Q: The target is methyltransferase type 11 from Pseudodesulfovibrio.

Target sequence: MMDRFAECVPRDAQILDFGCGYGRTMRELAVVGYTRLTGIDFSEPLVERARRENPSFDVTAYPGGEFPYEDDCFDAAVVMGVFTCIIETQAQAQALLELKRVLRPGGILAVGDFLINRDRRNLDRYKAGKEKYGLYGVFDVEDGGTLRHHDRNHMEALFSDFETLFFEEATYETMHGNQSQGFFCLLRMP

Starting minibinder: MTLEELAKKIEERYEQVKKTGDEELIELYEDFLKAVYKAMKTKDVRELAKAYDIFESMVIEDEDEGIDYGYLSKLLFKALFKLL

Structure prediction before any mutation:
Amino acid sequence: MMDRFAECVPRDAQILDFGCGYGRTMRELAVVGYTRLTGIDFSEPLVERARRENPSFDVTAYPGGEFPYEDDCFDAAVVMGVFTCIIETQAQAQALLELKRVLRPGGILAVGDFLINRDRRNLDRYKAGKEKYGLYGVFDVEDGGTLRHHDRNHMEALFSDFETLFFEEATYETMHGNQSQGFFCLLRMP
Amino acid sequence: MTLEELAKKIEERYEQVKKTGDEELIELYEDFLKAVYKAMKTKDVRELAKAYDIFESMVIEDEDEGIDYGYLSKLLFKALFKLL
């Protein structure tokens, strides 16, 4: 994942981490030599932690809606585990429009997220979630949050205006030691 | 392809689905068709997003190889972006 990103994005790039949390992805980028990093996240407590643990990082709490940045100001954006947290398709589409607005033409969008899985644990969660929320792939997690896993066609449709440079299926480890299937991709803004 | 043409394509599949007797799948198709026609009439982005979400469930549950679900998903998303 990081090796492929580094092949497409020069080290002096201005990079947005959308959904930065407490800064894990930004720290990984910094380790490989990226210095112009900007993060936003919905969670004010996570942003406060990111600032405390990484005083040099430029991070901002983001309540939704328009990003607090100008058009075309980023060379690249990374979006790791974010669309799974944005349950509503309309809200996902609106977030993508903001990513497109702040990315310059030719900019790189890196996305890593979960897909619909076929193992018993996930199938049980999807069934319960469909009964509760009326939408397949939506489910509760133990920490009180709600997530959505998507079909691959959904993700490809969401990103259909971008040129796909790289795509791979990936296995992600959850906080509780479980594994779920997902993807990582690199996209070029037209 | 227009949303109207998409809806007609789904209606053709719906006629085949009715013959299967799979009541849950039949209901998905009926719900999708109701939502997509309402979205076309109202031009309401929320109705189109609702139709799209039902469509995703159809993609997951119906294994018909005659429908290019990838193409139709992109068409629905493109229509959604136009209303935003």

A: All structures and binding outcomes here are computed, not measured.

Q: Do the binder mutations E56K and F77S together push predicted affinity up or down?

A: Down, sharply. Binder E56 forms a salt bridge with target R148, and binder F77 rests against target T89, H154, A157 and L158. Lysine reverses the charge and serine removes the ring, so either could be responsible. The mutant has no reliable pose to inspect.

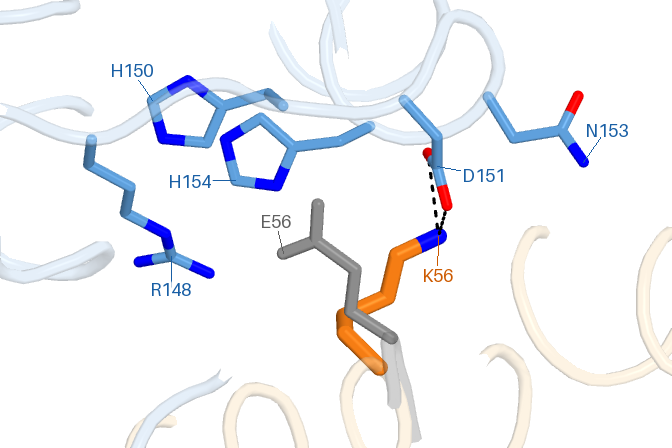
E56K beside target R148, D151 and H154, with the old side chain gray, the new one orange and target residues blue, as in all close-ups. Dashes in these pictures mark polar contacts in a single prediction; the description keeps to bonds found in a majority of the models.

Q: My colleague expects K74R with L84A to bind more poorly than the current lead, our starting design. Do the predictions agree?

A: Yes, much more poorly. Binder K74 lies against target A157 and S160, and L84 against target Q90, A93, Q94 and L97. Arginine keeps the charge while alanine gives up hydrophobic bulk, making L84A the likelier culprit, but the model cannot place this mutant with confidence.

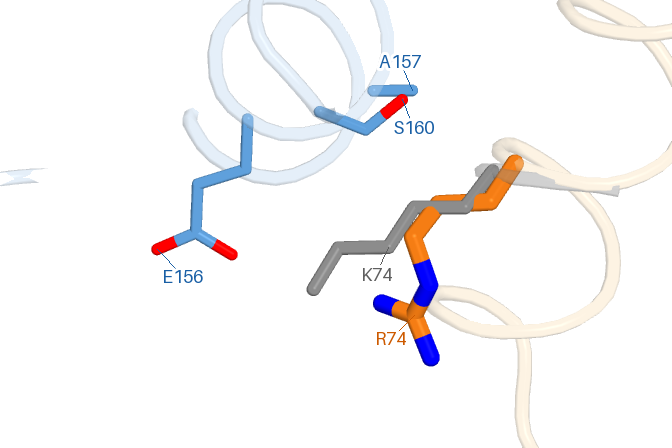
K74R near target E156, A157 and S160.

Q: For predicted binding, is K50R with Y69F an upgrade or a downgrade?

A: An upgrade, and it becomes the current lead. Position 50, in the binder's third helix, has no consistent target contact either way, and position 69, in the fourth, grazes target N153 with or without its hydroxyl. Binder E56 gains a hydrogen bond to target H150, but neither mutation can be credited alone.

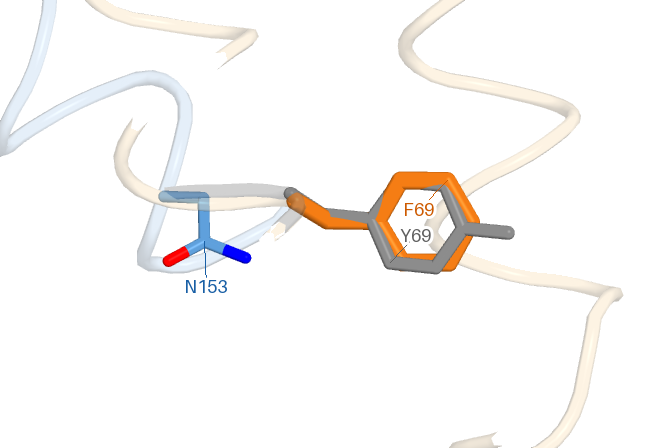
Y69F near target N153.

Q: True or false: adding S57D is predicted to outperform the current lead.

A: False, it underperforms. The serine only brushes target L135 and Y136, whereas the aspartate forms a salt bridge with target K130. However, neighboring binder E56 loses target R148 and H150 and sits close to the like-charged target D151. The new ion pair seems to cost a more valuable one.

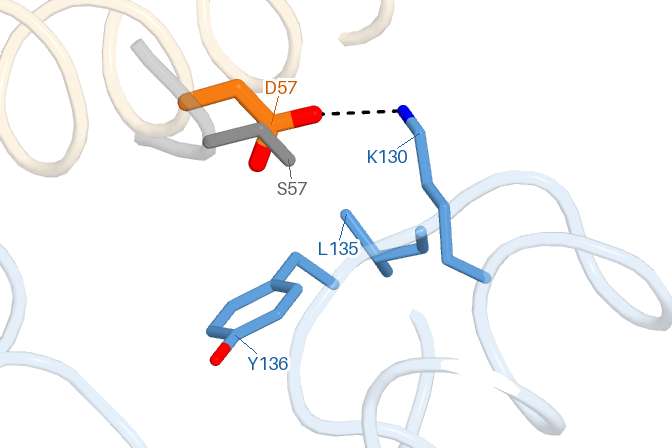
S57D among target K130, L135 and Y136.

Q: Suppose I introduce D64A. What happens to predicted binding?

A: It increases, so D64A is carried forward. Neither residue at this loop position holds a contact with the target, though binder E56 now leans on target D151. Removing a charge from an acidic loop might help indirectly, but the contacts leave the cause unclear.

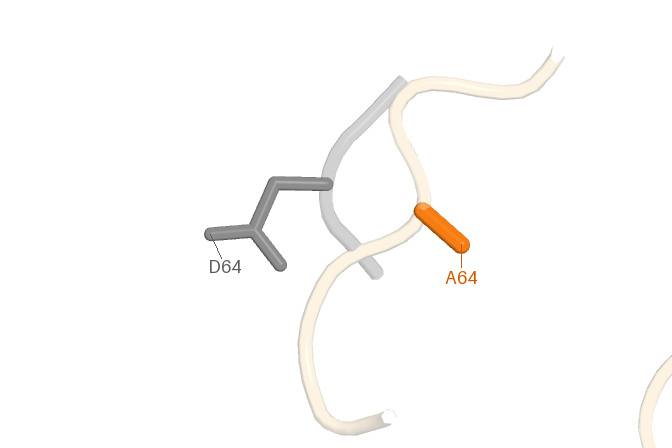
D64A, with no target residue close enough to show.

Q: Does R46Q with E56Q move predicted affinity up or down?

A: Far down. Position 46 skims target Q90 before and after. Glutamine resembles E56 in shape but lacks its charge, and it loses the salt bridge to target R148 and the hydrogen bonds to H150 and the D151 backbone, retaining only contact with H154. That probably explains the drop, though R46Q may contribute.

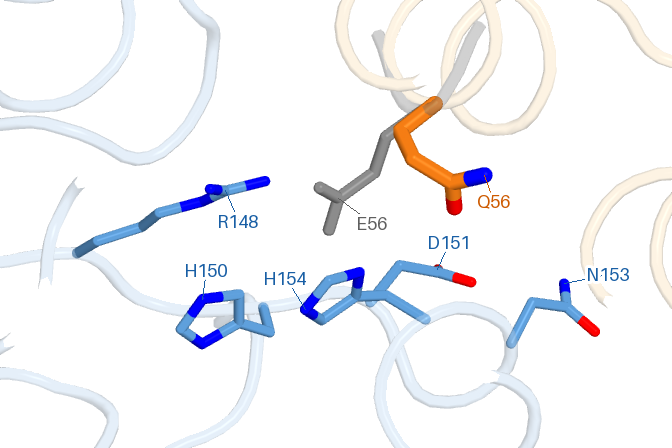
E56Q near target R148, H150, D151 and H154.

Q: Is my colleague correct that D53E is modelled to bind more poorly than the current lead?

A: Yes, by a wide margin. Binder D53, in the third helix, hydrogen-bonds to target T89, touches L135 and pairs with R148. Glutamate keeps T89 and L135 but loses the salt bridge, while binder E56 and I60 slip off target H150 and I116, respectively. Side-chain length appears to matter even when the charge is unchanged.

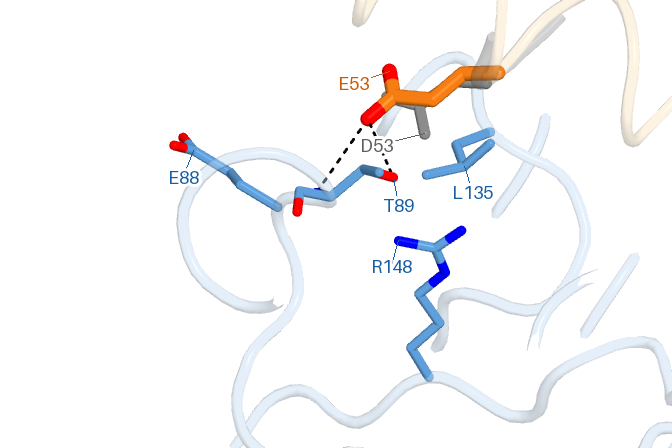
D53E among target E88, T89, L135 and R148.

Q: Is E56I with F77Y a predicted upgrade or downgrade?

A: A large downgrade. Isoleucine cannot make the polar bonds of E56 and touches only target H154. Tyrosine at 77 trades target H154 for A93, and nearby binder F81 loses target A93 and L96. Both the polar site and the hydrophobic patch change, so the blame cannot be divided.

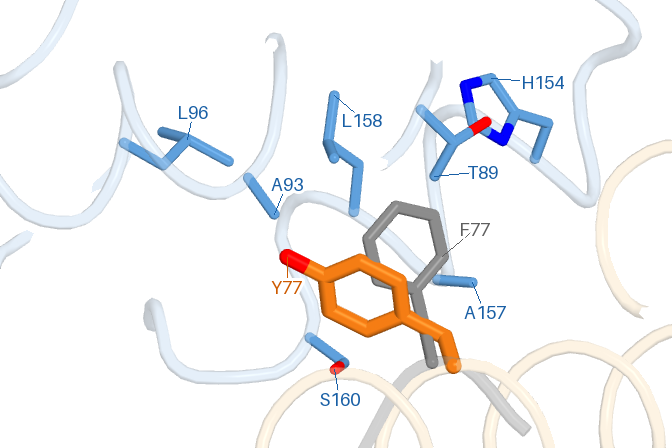
F77Y among target T89, A93, H154, A157 and L158.

Q: True or false: G70A should beat the current lead in computed binding.

A: False, it falls behind. Glycine and alanine both make only glancing contact with target N153. Alanine usually suits a helix, but that brings no benefit in this fourth-helix position, and the contacts do not explain the loss.

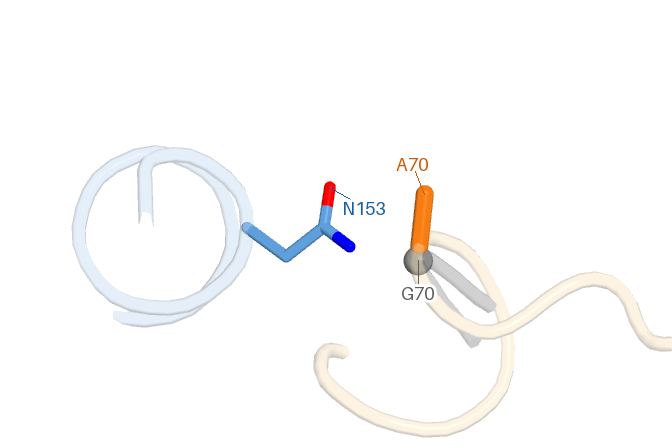
G70A near target N153.

Q: If I introduce L28F and I60L, what is binding expected to do?

A: It decreases greatly. Phenylalanine at 28, in the second helix, settles against target K130, which leucine hardly reached. Binder I60 touches target I116, Y136 and D151, but leucine there misses I116. The isoleucine's branching may fit better, although the larger ring could also be shifting the binder.

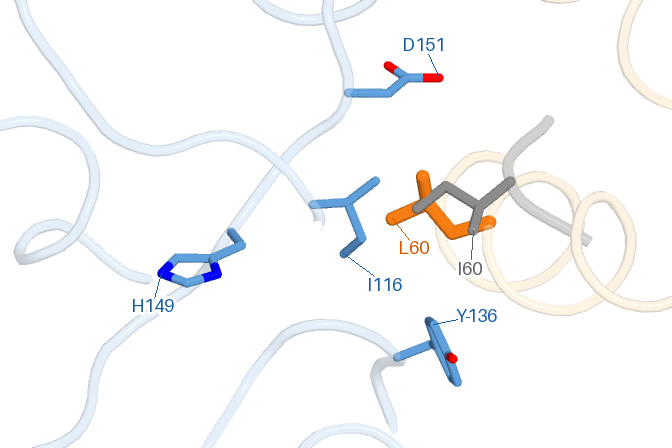
I60L near target I116, Y136 and D151.

Q: Would A49N with L84K send predicted affinity up or down?

A: Steeply down, with no trustworthy pose. Binder A49 sits at the edge of target Q90, where asparagine may be too bulky. Lysine at the binder's final position puts a charge where leucine covered target A93 and L97, plausibly a poor match. Neither effect is isolated.

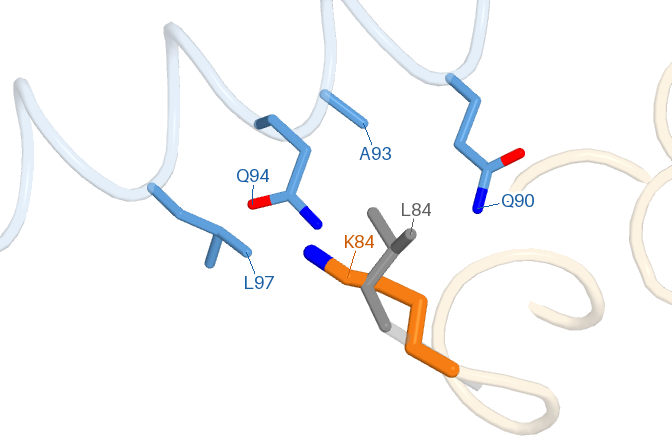
L84K near target Q90, A93, Q94 and L97.

Q: My colleague thinks L28A weakens predicted binding relative to the current lead. Is that so?

A: Yes. Alanine gives up the leucine's faint contact with target K130. Binder S57 gains a hydrogen bond to the target Y136 backbone, but E56 loses its bond to target H150 and its packing against D151. The leucine may help position the binder more than it grips the target.

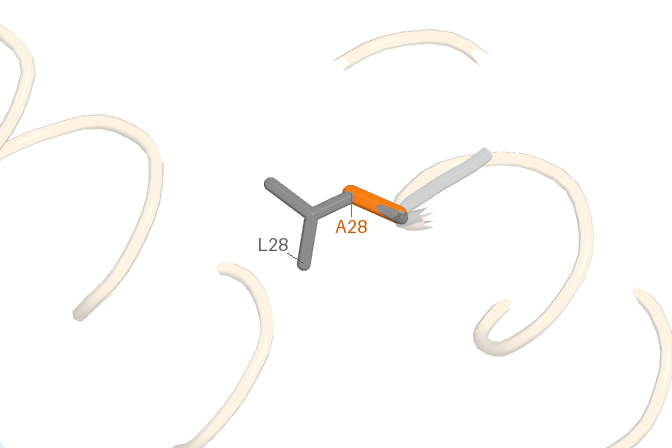
L28A, with the old binder laid onto the new pose and no target residue close enough to show.

Q: In the predictions, is S73N an upgrade or a downgrade?

A: A major downgrade. This fourth-helix serine lightly touches target N153 and A157. Asparagine presses against both and hydrogen-bonds to the N153 backbone, while binder E56 loses its packing against target D151. The larger side chain may crowd the interface despite its added bond.

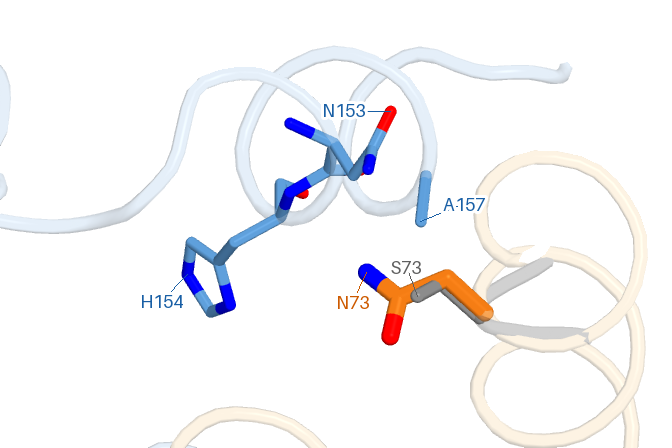
S73N beside target N153, H154 and A157.

Q: True or false: E24L is expected to outperform the current lead.

A: False, it does far worse. Binder E24, in the second helix, just reaches target K130, and leucine makes no lasting contact. The salt bridge from binder E61 to K130 also disappears, suggesting that the acid at 24 helps hold that lysine in place.

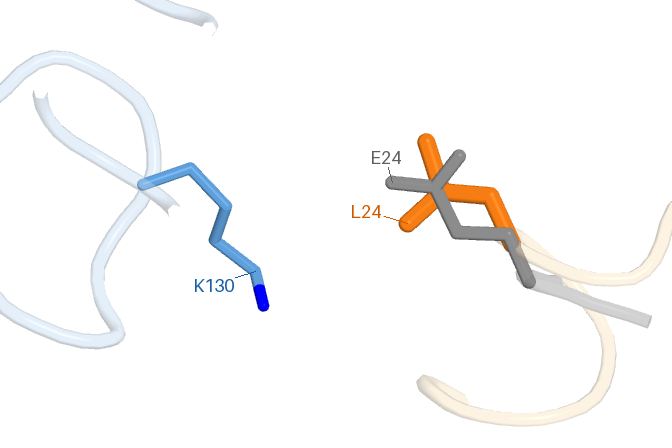
E24L near target K130.

Q: Say I introduce E56Y. What happens to modelled binding?

A: It decreases heavily. Tyrosine lies against target L135, D151 and H154 and hydrogen-bonds to the backbone of H149 and D151, but the glutamate's links to R148 and H150 are gone. This mutation comes alone, and it agrees with the lysine, glutamine and isoleucine designs in suggesting that position 56 needs its negative charge.

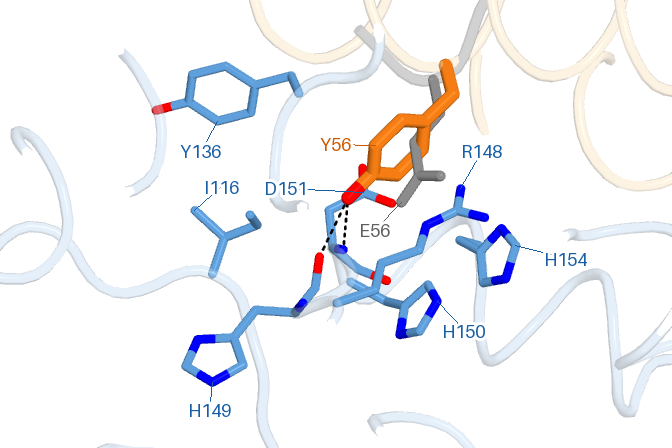
E56Y near target R148, H149, H150, D151 and H154.

Q: Does R13Q take predicted affinity up or down?

A: Up, making this the current lead. Neither residue at this first-helix position steadily touches the target. Elsewhere, binder R46 settles against target Q90, and A49 against T89 and Q90, while binder Y52 lets go of T89 and H154. The effect looks indirect, and its cause is unclear.

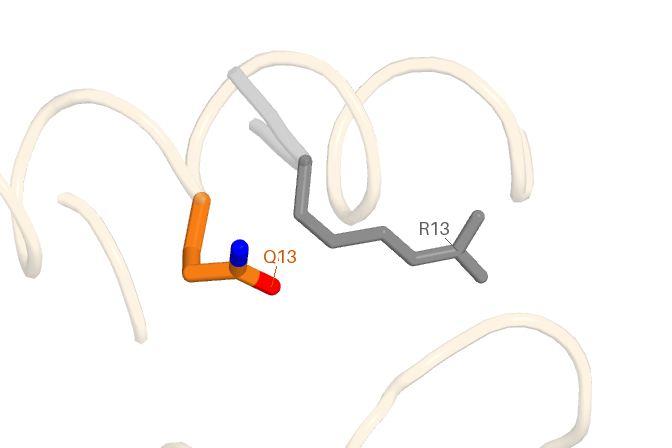
R13Q, with the old binder laid onto the new pose and no target residue close enough to show.

Q: My colleague expects R46E with G70R to bind more poorly than the current lead. Is that the prediction?

A: Yes, far more poorly. Binder R46 rests on target Q90, whereas glutamate bonds to it through the backbone and brings a negative charge near target E88. Arginine at 70 lies against target N153, which glycine scarcely met. Repulsion could contribute, as could replacing the glycine, given the G70A result.

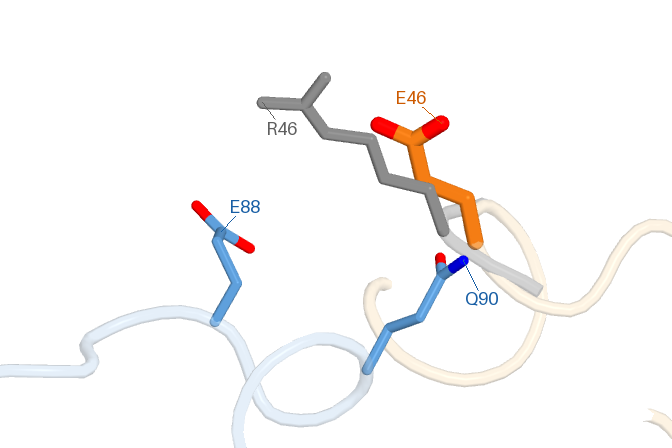
R46E near target E88 and Q90.

Q: Which design is best overall?

A: The one carrying R13Q, K50R, D64A and Y69F, predicted to bind far better than the start: MTLEELAKKIEEQYEQVKKTGDEELIELYEDFLKAVYKAMKTKDVRELARAYDIFESMVIEDEAEGIDFGYLSKLLFKALFKLL

Its interface is modelled with confidence. There, binder R50 hydrogen-bonds to the target Y133 backbone and touches L135, and binder F69 lies against target D151 and N153.

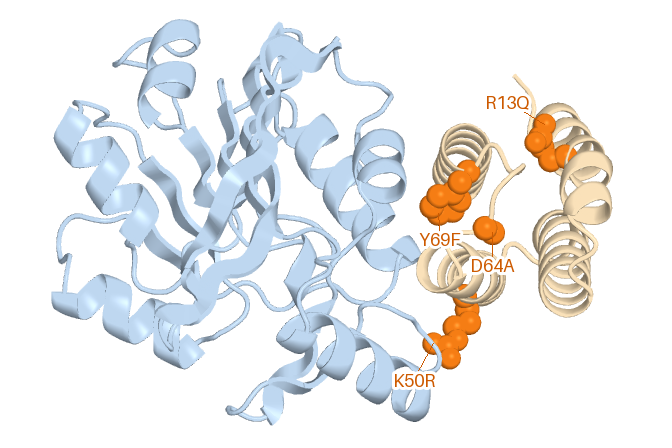
The final complex, target pale blue and binder pale orange, with side chains that differ from the start as orange spheres.

Q: What does this target want from a binder?

A: The predictions favor an acidic pair on the third helix facing target R148: aspartate at 53 and glutamate at 56. They also favor an acid at 24, near target K130. The best design has further salt bridges from binder E61, E63 and K78 to target K130, R118 and D161, respectively.

Hydrophobic binder residues F77, F81 and L84 cover the patch formed by target A93, L96, L97, A157 and L158, and binder I60 lies against target Y136. These look worth keeping, though F77, L84 and I60 change only in paired mutations and F81 is untested. Near target N153, the predictions favor small residues, glycine at 70 and serine at 73.

Avoid removing the charge at 56, lengthening 53, shrinking L28 or adding an acid at 57. New bonds can accompany weaker predicted binding, and the predicted gains here all come from positions with little or no initial target contact.